The target was azurin from Bacteroidota, a member of a family of small copper proteins that transfer electrons. Its site spanned a largely hydrophobic N-terminal segment and a patch of loops and short helices further along the chain.

Target sequence: MNKKVKISMLVLMGFLAITSCGKKETAPTEESTEVNETTEGEGQAATAVNNVLVVEGNDQMQFNTGELRATAGKPITLTLKHVGKIPKEAMGHNLVILQEGTDEAAFASKAITAKDTDYIPASEKASIIAHTKLLGGGEEDTIEFTIDKKGTYNFLCTFPGHFAMMKGVLIVE

The starting design was a 78-residue helical minibinder: PSKEKKEKEFELELEQFMAYLDNFPKFKKKFEKKEKEMLKKYENGEISEEELMEFYKKEFMKYFPLMAMQLFKMYDSL

Here is the predicted structure of the unmutated complex.
Amino acid sequence: MNKKVKISMLVLMGFLAITSCGKKETAPTEESTEVNETTEGEGQAATAVNNVLVVEGNDQMQFNTGELRATAGKPITLTLKHVGKIPKEAMGHNLVILQEGTDEAAFASKAITAKDTDYIPASEKASIIAHTKLLGGGEEDTIEFTIDKKGTYNFLCTFPGHFAMMKGVLIVE
Amino acid sequence: PSKEKKEKEFELELEQFMAYLDNFPKFKKKFEKKEKEMLKKYENGEISEEELMEFYKKEFMKYFPLMAMQLFKMYDSL
């Protein structure tokens, strides 16, 4: 067993008493453009011929897919549905789409400091293509955005502790 | 995967878990009181490192089983 890792864990647990004094800054929030909810019954989360995407998040910290596909240069309509019952404070889900090449782990570390903006870090706004609201069980949100450059774009949930299991790729072709 | 990569991934997961606990101030207050007592016992040699770790596992698994299981699975693999 690695003693260095055990010691680091104990020290970090002790730091709970010191404080994780949260971010006091309120980030400028880009208004997400909400459009009418449109659900294509044919859509698997991986199918995107009409650029209408539906993603589900559940009470087990899972998205229902790790792969989405869309056509470059055409508007994408993405709906995130929280299909669980647990409230936002305990099982919150958003879906954040990142610019190509963004370091996910570094982004996620910044995001957990942004509780006041529902874990959307203002300092990293340039790395965000689009994002949903943070949802609790039974809620949903629809966003519209366009990506002109073909490529692979990472997406994740930024709610604390979720990014390791709740992530995937949006393939724009 | 290298040991250094695993350690970094664990540290990130722990950071995530600590931030999650900020949503549960009543739990944090109660846990911090218990933790302070357990840390004193550990420092005095009254409990082992293994007993201290079992305290953390027990407390977090009781209230946050999904994230605790993920965190401690990573810890045990180090």
């Amino acid at each position: 067993m690695n003693k260095k890792v055990k010691i680091s864990m104990l020290v970090l647990m002790g730091f709970l008493a010191i404080t994780s004094c949260g971010k006091k800054e309120t980030a400028p929030t880009e208004e997400s453009t909400e459009v009418n909810e449109t659900t294509e019954g044919e859509g698997q989360a991986a199918t995107a011929v009409n650029n209408v995407l539906v993603v589900e998040g559940n009470d087990q910290m899972q998205f229902n897919t790790g792969e989405l596909r869309a056509t470059a240069g055409k508007p994408i309509t993405l709906t995130l549905k929280h299909v669980g019952k647990i409230p936002k404070e305990a099982m919150g889900h958003n879906l954040v789409i990142l610019q190509e090449g963004t370091d996910e782990a570094a982004f996620a570390s910044k995001a957990i400091t942004a509780k006041d903006t529902d874990y959307i870090p203002a300092s990293e706004k340039a790395s965000i293509i689009a994002h949903t609201k943070l949802l609790g069980g039974g809620e949903e949100d629809t966003i519209e955005f366009t990506i002109d450059k073909k490529g692979t774009y990472n997406f994740l949930c930024t709610f604390p502790g979720h990014f390791a299991m709740m992530k995937g790729v949006l393939i724009v072709e | 995967p290298s040991k250094e990569k695993k350690e970094k991934e664990f540290e990130l997961e722990l950071e995530q878990f600590m931030a999650y606990l900020d949503n549960f101030p009543k739990f944090k207050k109660k846990f911090e009181k218990k933790e302070k007592e357990m840390l004193k016992k550990y420092e005095n040699g009254e409990i082992s490192e293994e007993e201290l770790m079992e305290f953390y596992k027990k407390e977090f698994m009781k209230y946050f089983p999904l994230m605790a299981m993920q965190l401690f699975k990573m810890y045990d693999s180090l």

All structures and effects described here came from comparing computed models, and none was measured. Each step was made on, and judged against, the template, meaning the best design up to that point.

Step 1 combined F31->I and M53->R, and predicted binding was essentially unchanged, so neither was kept. Position 31, in helix 2, had no steady contact with either side chain. In helix 3, M53 had rested on target M9, whereas arginine only grazed target L10. Hydrogen bonds from binder D22 to target K115 and binder N23 to target Y119 also disappeared, without evident net cost.

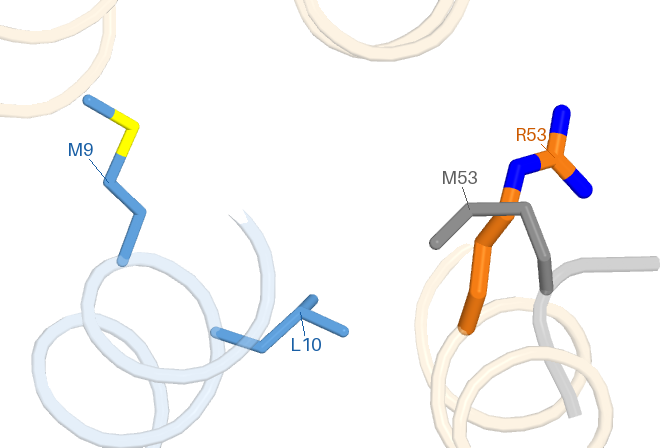
Binder M53->R beside target M9 and L10, with the old side chain gray, the new one orange and target residues blue. In every panel, a dashed line is a polar contact in that particular model; the text follows the consensus of the predictions, so the two can differ.

Step 2 made L14->W and N23->R in helix 1, and predicted affinity fell sharply. L14 had lain against target M9, L12 and M13, while N23 had hydrogen-bonded to target K115, Y119 and the E89 backbone. The variant could not be placed reliably and was dropped. Either larger side chain may have disrupted a close fit.

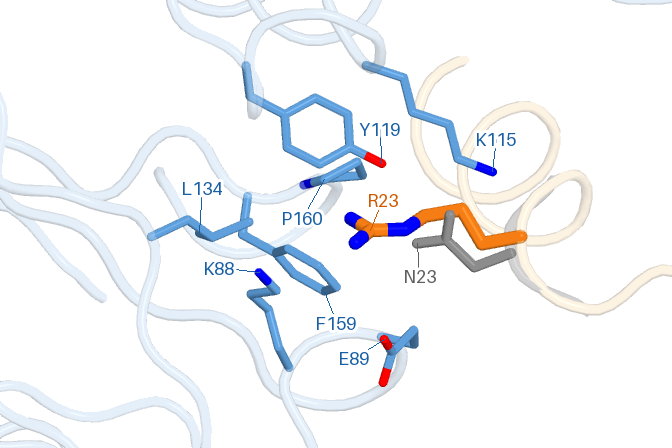
Binder N23->R, overlaid on the template's pose, near target E89, K115 and Y119.

Step 3, M18->E with M67->Q, was expected to enhance affinity and became the template. In helix 1, position 18 moved from target L12 and L16 to F15. In helix 4, position 67 exchanged packing against target M61 and G161 for light contact with M61, A90 and M91. The binder shifted and lost some helix 3 packing, so the contacts did not readily explain the gain.

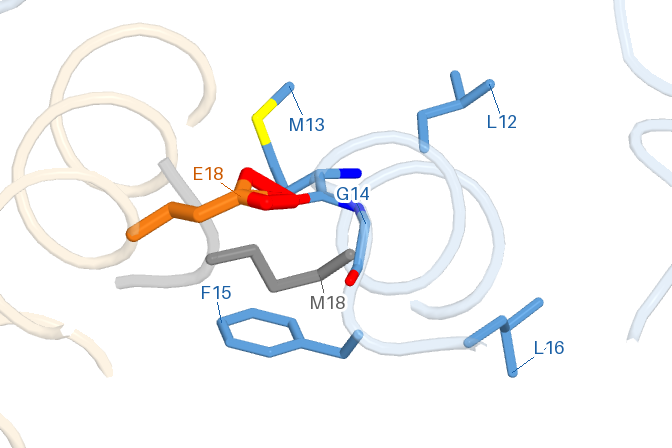
Binder M18->E with target L12, F15 and L16.

In step 4, Y63->K in helix 3 improved predicted binding and was carried forward. Neither tyrosine nor lysine held a steady contact with the target. The benefit belonged to this single change, but its cause was unclear, perhaps an effect on the binder's charge or conformation.

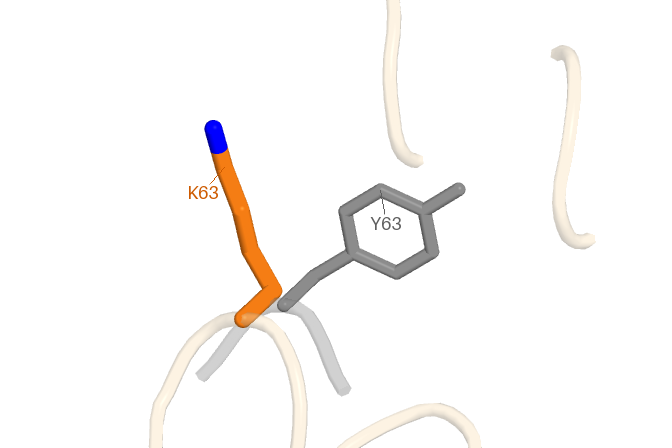
Binder Y63->K, with no target residue near enough to draw.

Step 5 introduced Q70->M in helix 4 and left predicted affinity about level. Glutamine had only brushed target M165, while methionine settled against both M61 and M165. Although a nonpolar side chain suited these methionines chemically, the added contact brought no clear advantage, and the template stood.

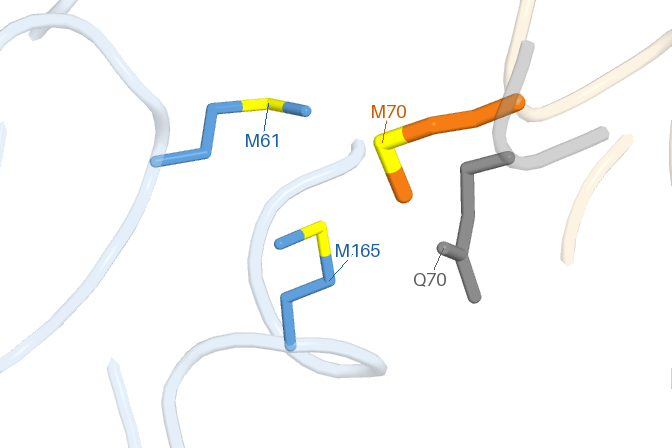
Binder Q70->M beside target M61 and M165.

With L66->F and Y75->L in helix 4, step 6 was predicted to bind more weakly and was set aside. Phenylalanine retained leucine's contacts with target Q60 and M61, and L75 reached target K6 and L10, where tyrosine had made no steady contact. However, the pose shifted and binder Q16 lost its hydrogen bond to the target A108 backbone, which may have outweighed the new packing.

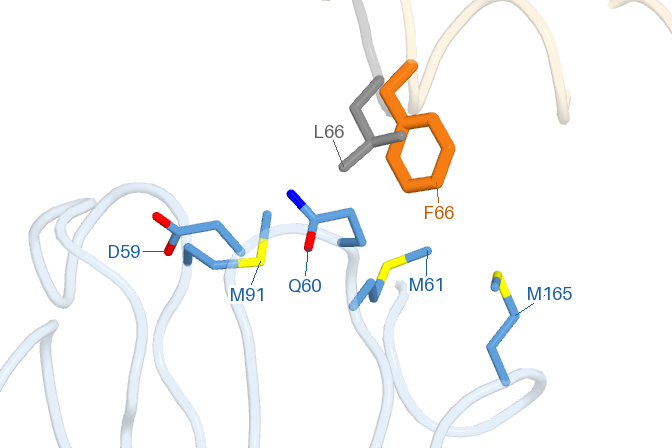
Binder L66->F near target Q60 and M61.

Step 7 paired E32->Y with Q70->M, and predicted binding stayed about the same. In helix 2, tyrosine skimmed target G14 and F15, whereas glutamate had lacked a steady partner. M70 again lay against target M61 and M165, now in a shifted pose. Neither change was retained.

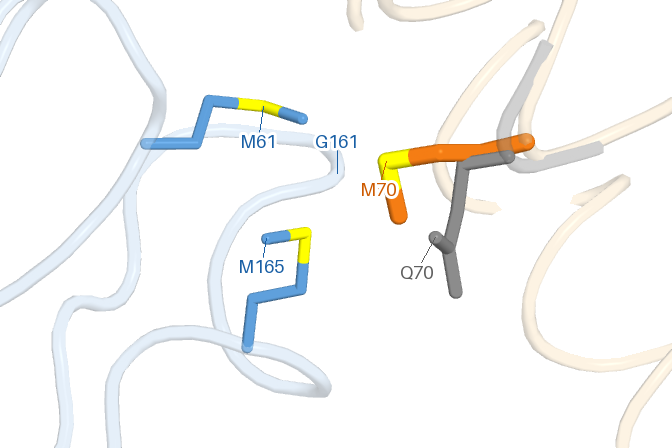
Binder Q70->M with target M61, G161 and M165.

Step 8 made E32->L and F64->E, and the design was predicted to bind more tightly, becoming the new template. Binder L32 nestled against target L12 and M13, while E64, in a loop, gained a slight contact with target M91. As the pose shifted, binder E7, F31 and E35 picked up target M9, L12 and V11, respectively. Leucine plausibly suited this hydrophobic stretch better than glutamate, although neither change was tested alone.

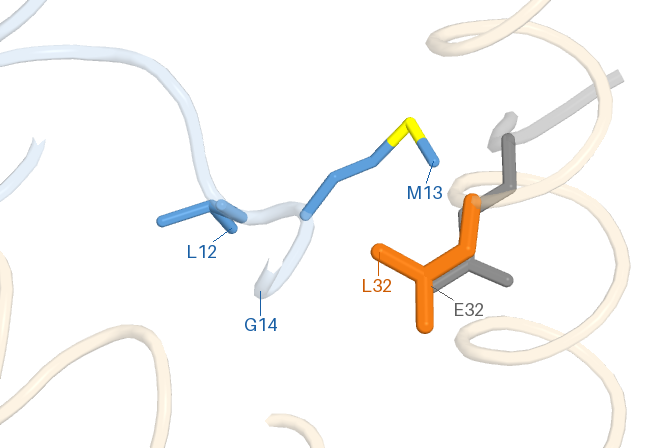
Binder E32->L beside target L12, M13 and G14.

Step 9, K3->Q with N23->F in helix 1, was expected to reduce affinity greatly and was discarded. Binder K3 had merely grazed target M1, but N23 had supplied hydrogen bonds to target E89, K115 and Y119 that a phenylalanine side chain cannot form. No dependable pose emerged. Together with step 2, this suggested that the asparagine mattered, though both steps included another change.

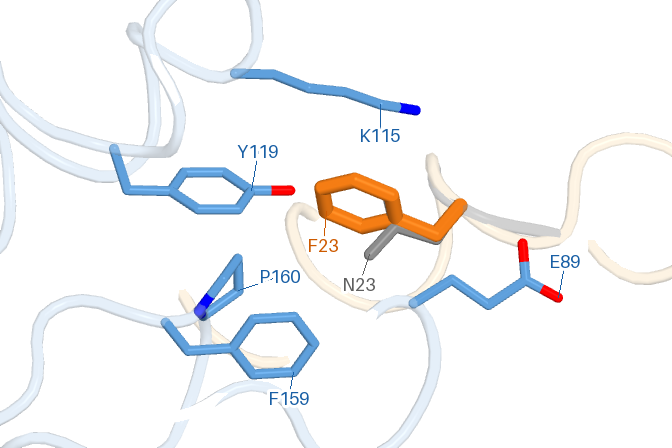
Binder N23->F, overlaid on the template's pose, near target E89, K115 and Y119.

After E35->I and Y42->F in step 10, predicted affinity fell, and the template was kept. In helix 2, E35 had lain along target V11, L12 and M13 and hydrogen-bonded to the backbone of the latter two. Isoleucine, whose side chain cannot make such bonds, met only target G14. Position 42 lost its faint contact with target K4 and I7, and the pose shifted. The missing hydrogen bonds were a plausible cause.

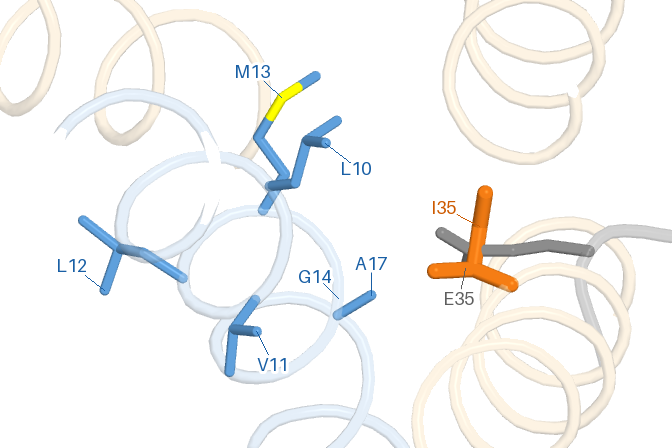
Binder E35->I alongside target V11, L12, M13 and G14.

Step 11 brought E11->L and E49->D, with no appreciable effect on predicted binding. Position 11, in helix 1, leaned on target M9 either way. In helix 3, aspartate preserved the contacts with target K3 and I7 and added a salt bridge to K4. Even with that charge pair, the variant did not replace the template.

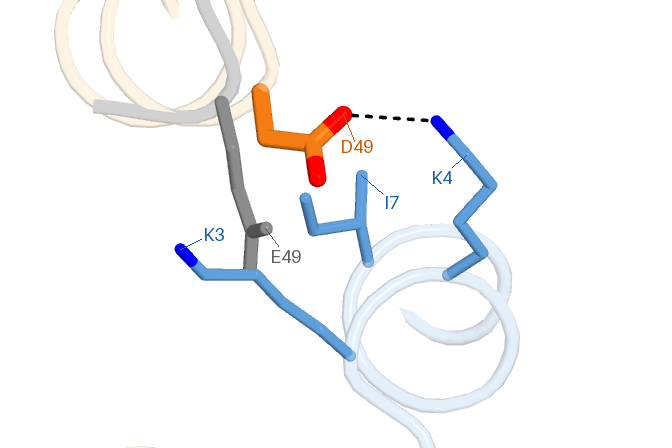
Binder E49->D with target K3, K4 and I7.

Step 12 made the single change E13->F in helix 1, and predicted binding was severely reduced. Glutamate had only lightly touched target G161 and A164, yet the variant had no trustworthy placement and was dropped. Such slight contacts did not explain the loss, though there may have been too little room for an aromatic ring.

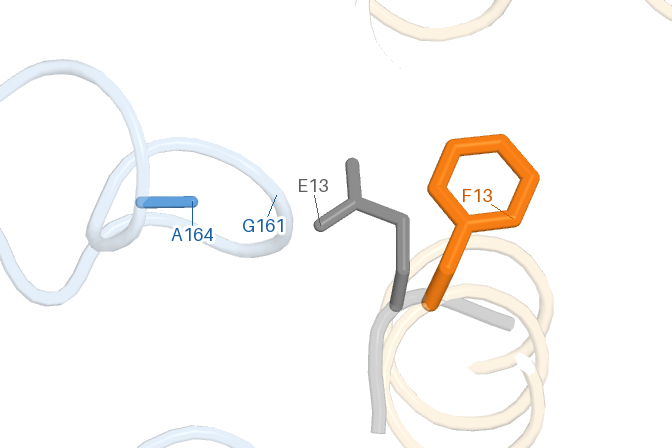
Binder E13->F, overlaid on the template's pose, near target G161 and A164.

Step 13, carrying K36->F and Q67->R, was predicted to bind far more weakly and was not kept. K36, in helix 2, had rested on target M13. By then Q67 sat against target M61 and G161 and hydrogen-bonded to the P160 backbone. The variant's pose was uncertain. Arginine may have been too long for that spot, but the phenylalanine could also have been responsible.

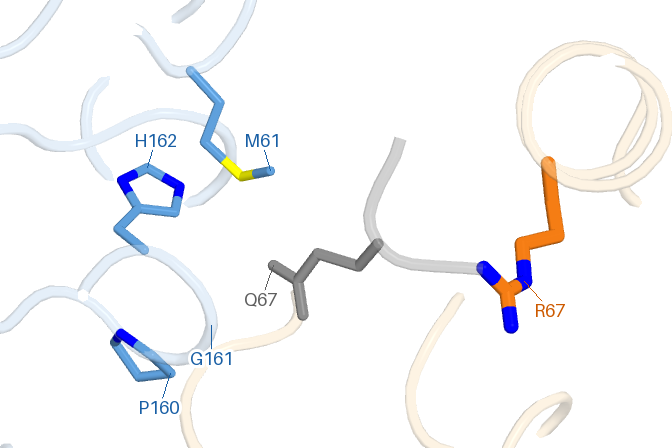
Binder Q67->R, overlaid on the template's pose, near target M61, P160 and G161.

In step 14, L21->F in helix 1 was expected to reduce affinity, so leucine stayed. It had just reached target L12, while phenylalanine made no lasting contact. Binder F31 also lost target L12, and binder E35 lost both its packing against V11 and its hydrogen bond to the L12 backbone. The larger ring may have disturbed helix 2.

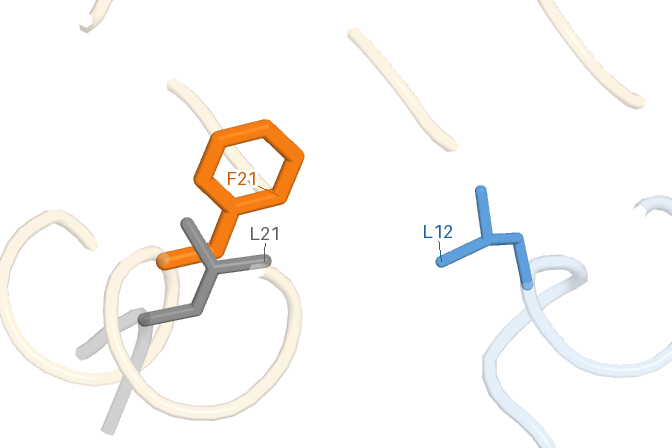
Binder L21->F beside target L12.

Step 15 combined L12->E and Y75->F, and predicted affinity dropped steeply, leaving the template in place. Binder position 12, in helix 1, lost its light contact with target A105 and S109. F75 still lay against target K6 and L10, but the hydrogen bond to K6 vanished and the binder adopted a different pose. That bond had involved the Y75 backbone, so loss of the hydroxyl did not directly explain it.

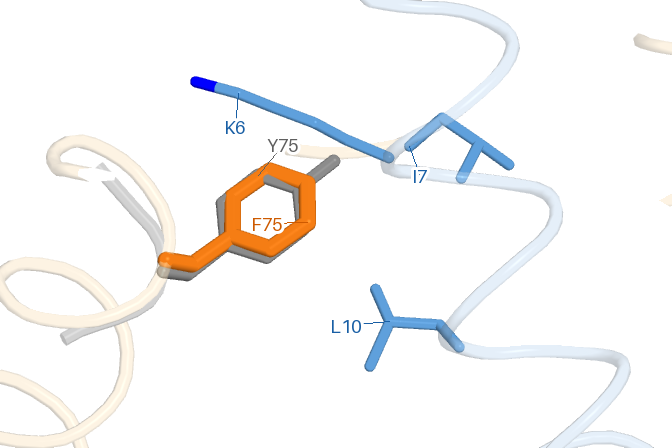
Binder Y75->F near target K6, I7 and L10, with the old binder overlaid on the new pose.

With K8->G and F31->Y, step 16 showed greatly reduced predicted binding and was rejected. Binder K8 had skimmed the target loop from T29 to S32, and F31 had pressed against target L12. The variant gave no reliable pose. Glycine may have destabilized helix 1, or the added hydroxyl may have fitted poorly in nonpolar surroundings.

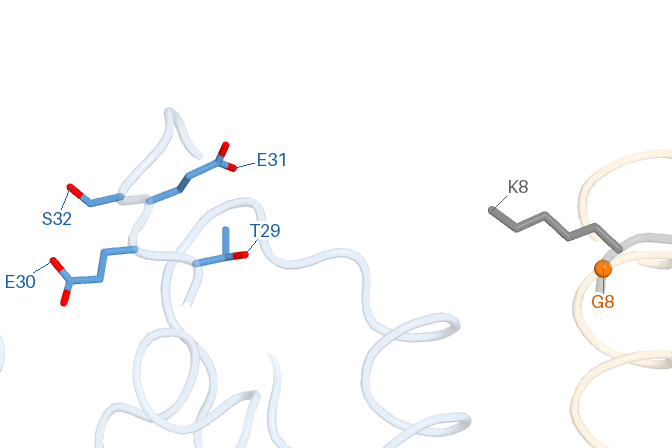
Binder K8->G near target T29, E30, E31 and S32.

The best design was the one from step 8, which carried M18->E, E32->L, Y63->K, F64->E and M67->Q. It had a confidently modelled interface and was predicted to bind far more tightly than the starting design.

Its sequence: PSKEKKEKEFELELEQFEAYLDNFPKFKKKFLKKEKEMLKKYENGEISEEELMEFYKKEFMKKEPLQAMQLFKMYDSL

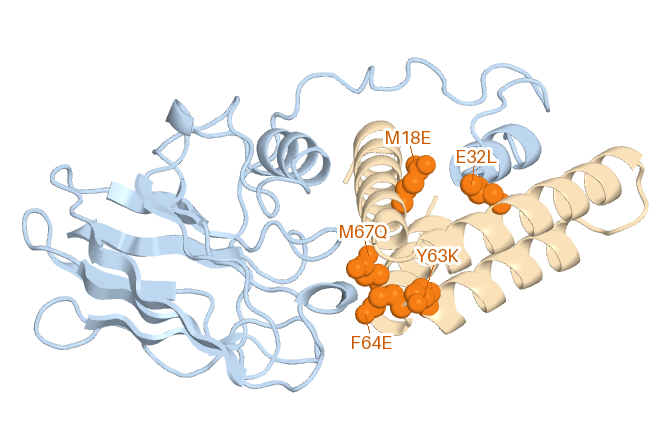
The whole final complex, with the target pale blue, the binder pale orange and side chains that differ from the start shown as orange spheres.

Overall, the predictions favored a binder that held both parts of the site. Along the target's N-terminal segment, from I7 to M13, they favored nonpolar or aromatic side chains at binder F10, L14, F31, L32, L39, L52, M53, Y56, F60, F72 and Y75, with E35 hydrogen-bonding to the target backbone. On the other patch, they favored neutral hydrogen-bonding groups: binder Q16 for target A108 and G161, Y20 for A90, N23 for E89, K115 and Y119, and Q67 for P160. Binder A19 and L66 added packing there, and lysine was preferred to tyrosine at 63 despite lacking a steady contact.

Extra contact through binder M70 or D49 came with no clear predicted gain. The predictions argued against phenylalanine at binder positions 13 and 21. Less certainly, because the changes came in pairs, they also disfavored bulkier residues at 14, 23 and 67, a nonpolar residue at 35, and glycine at 8.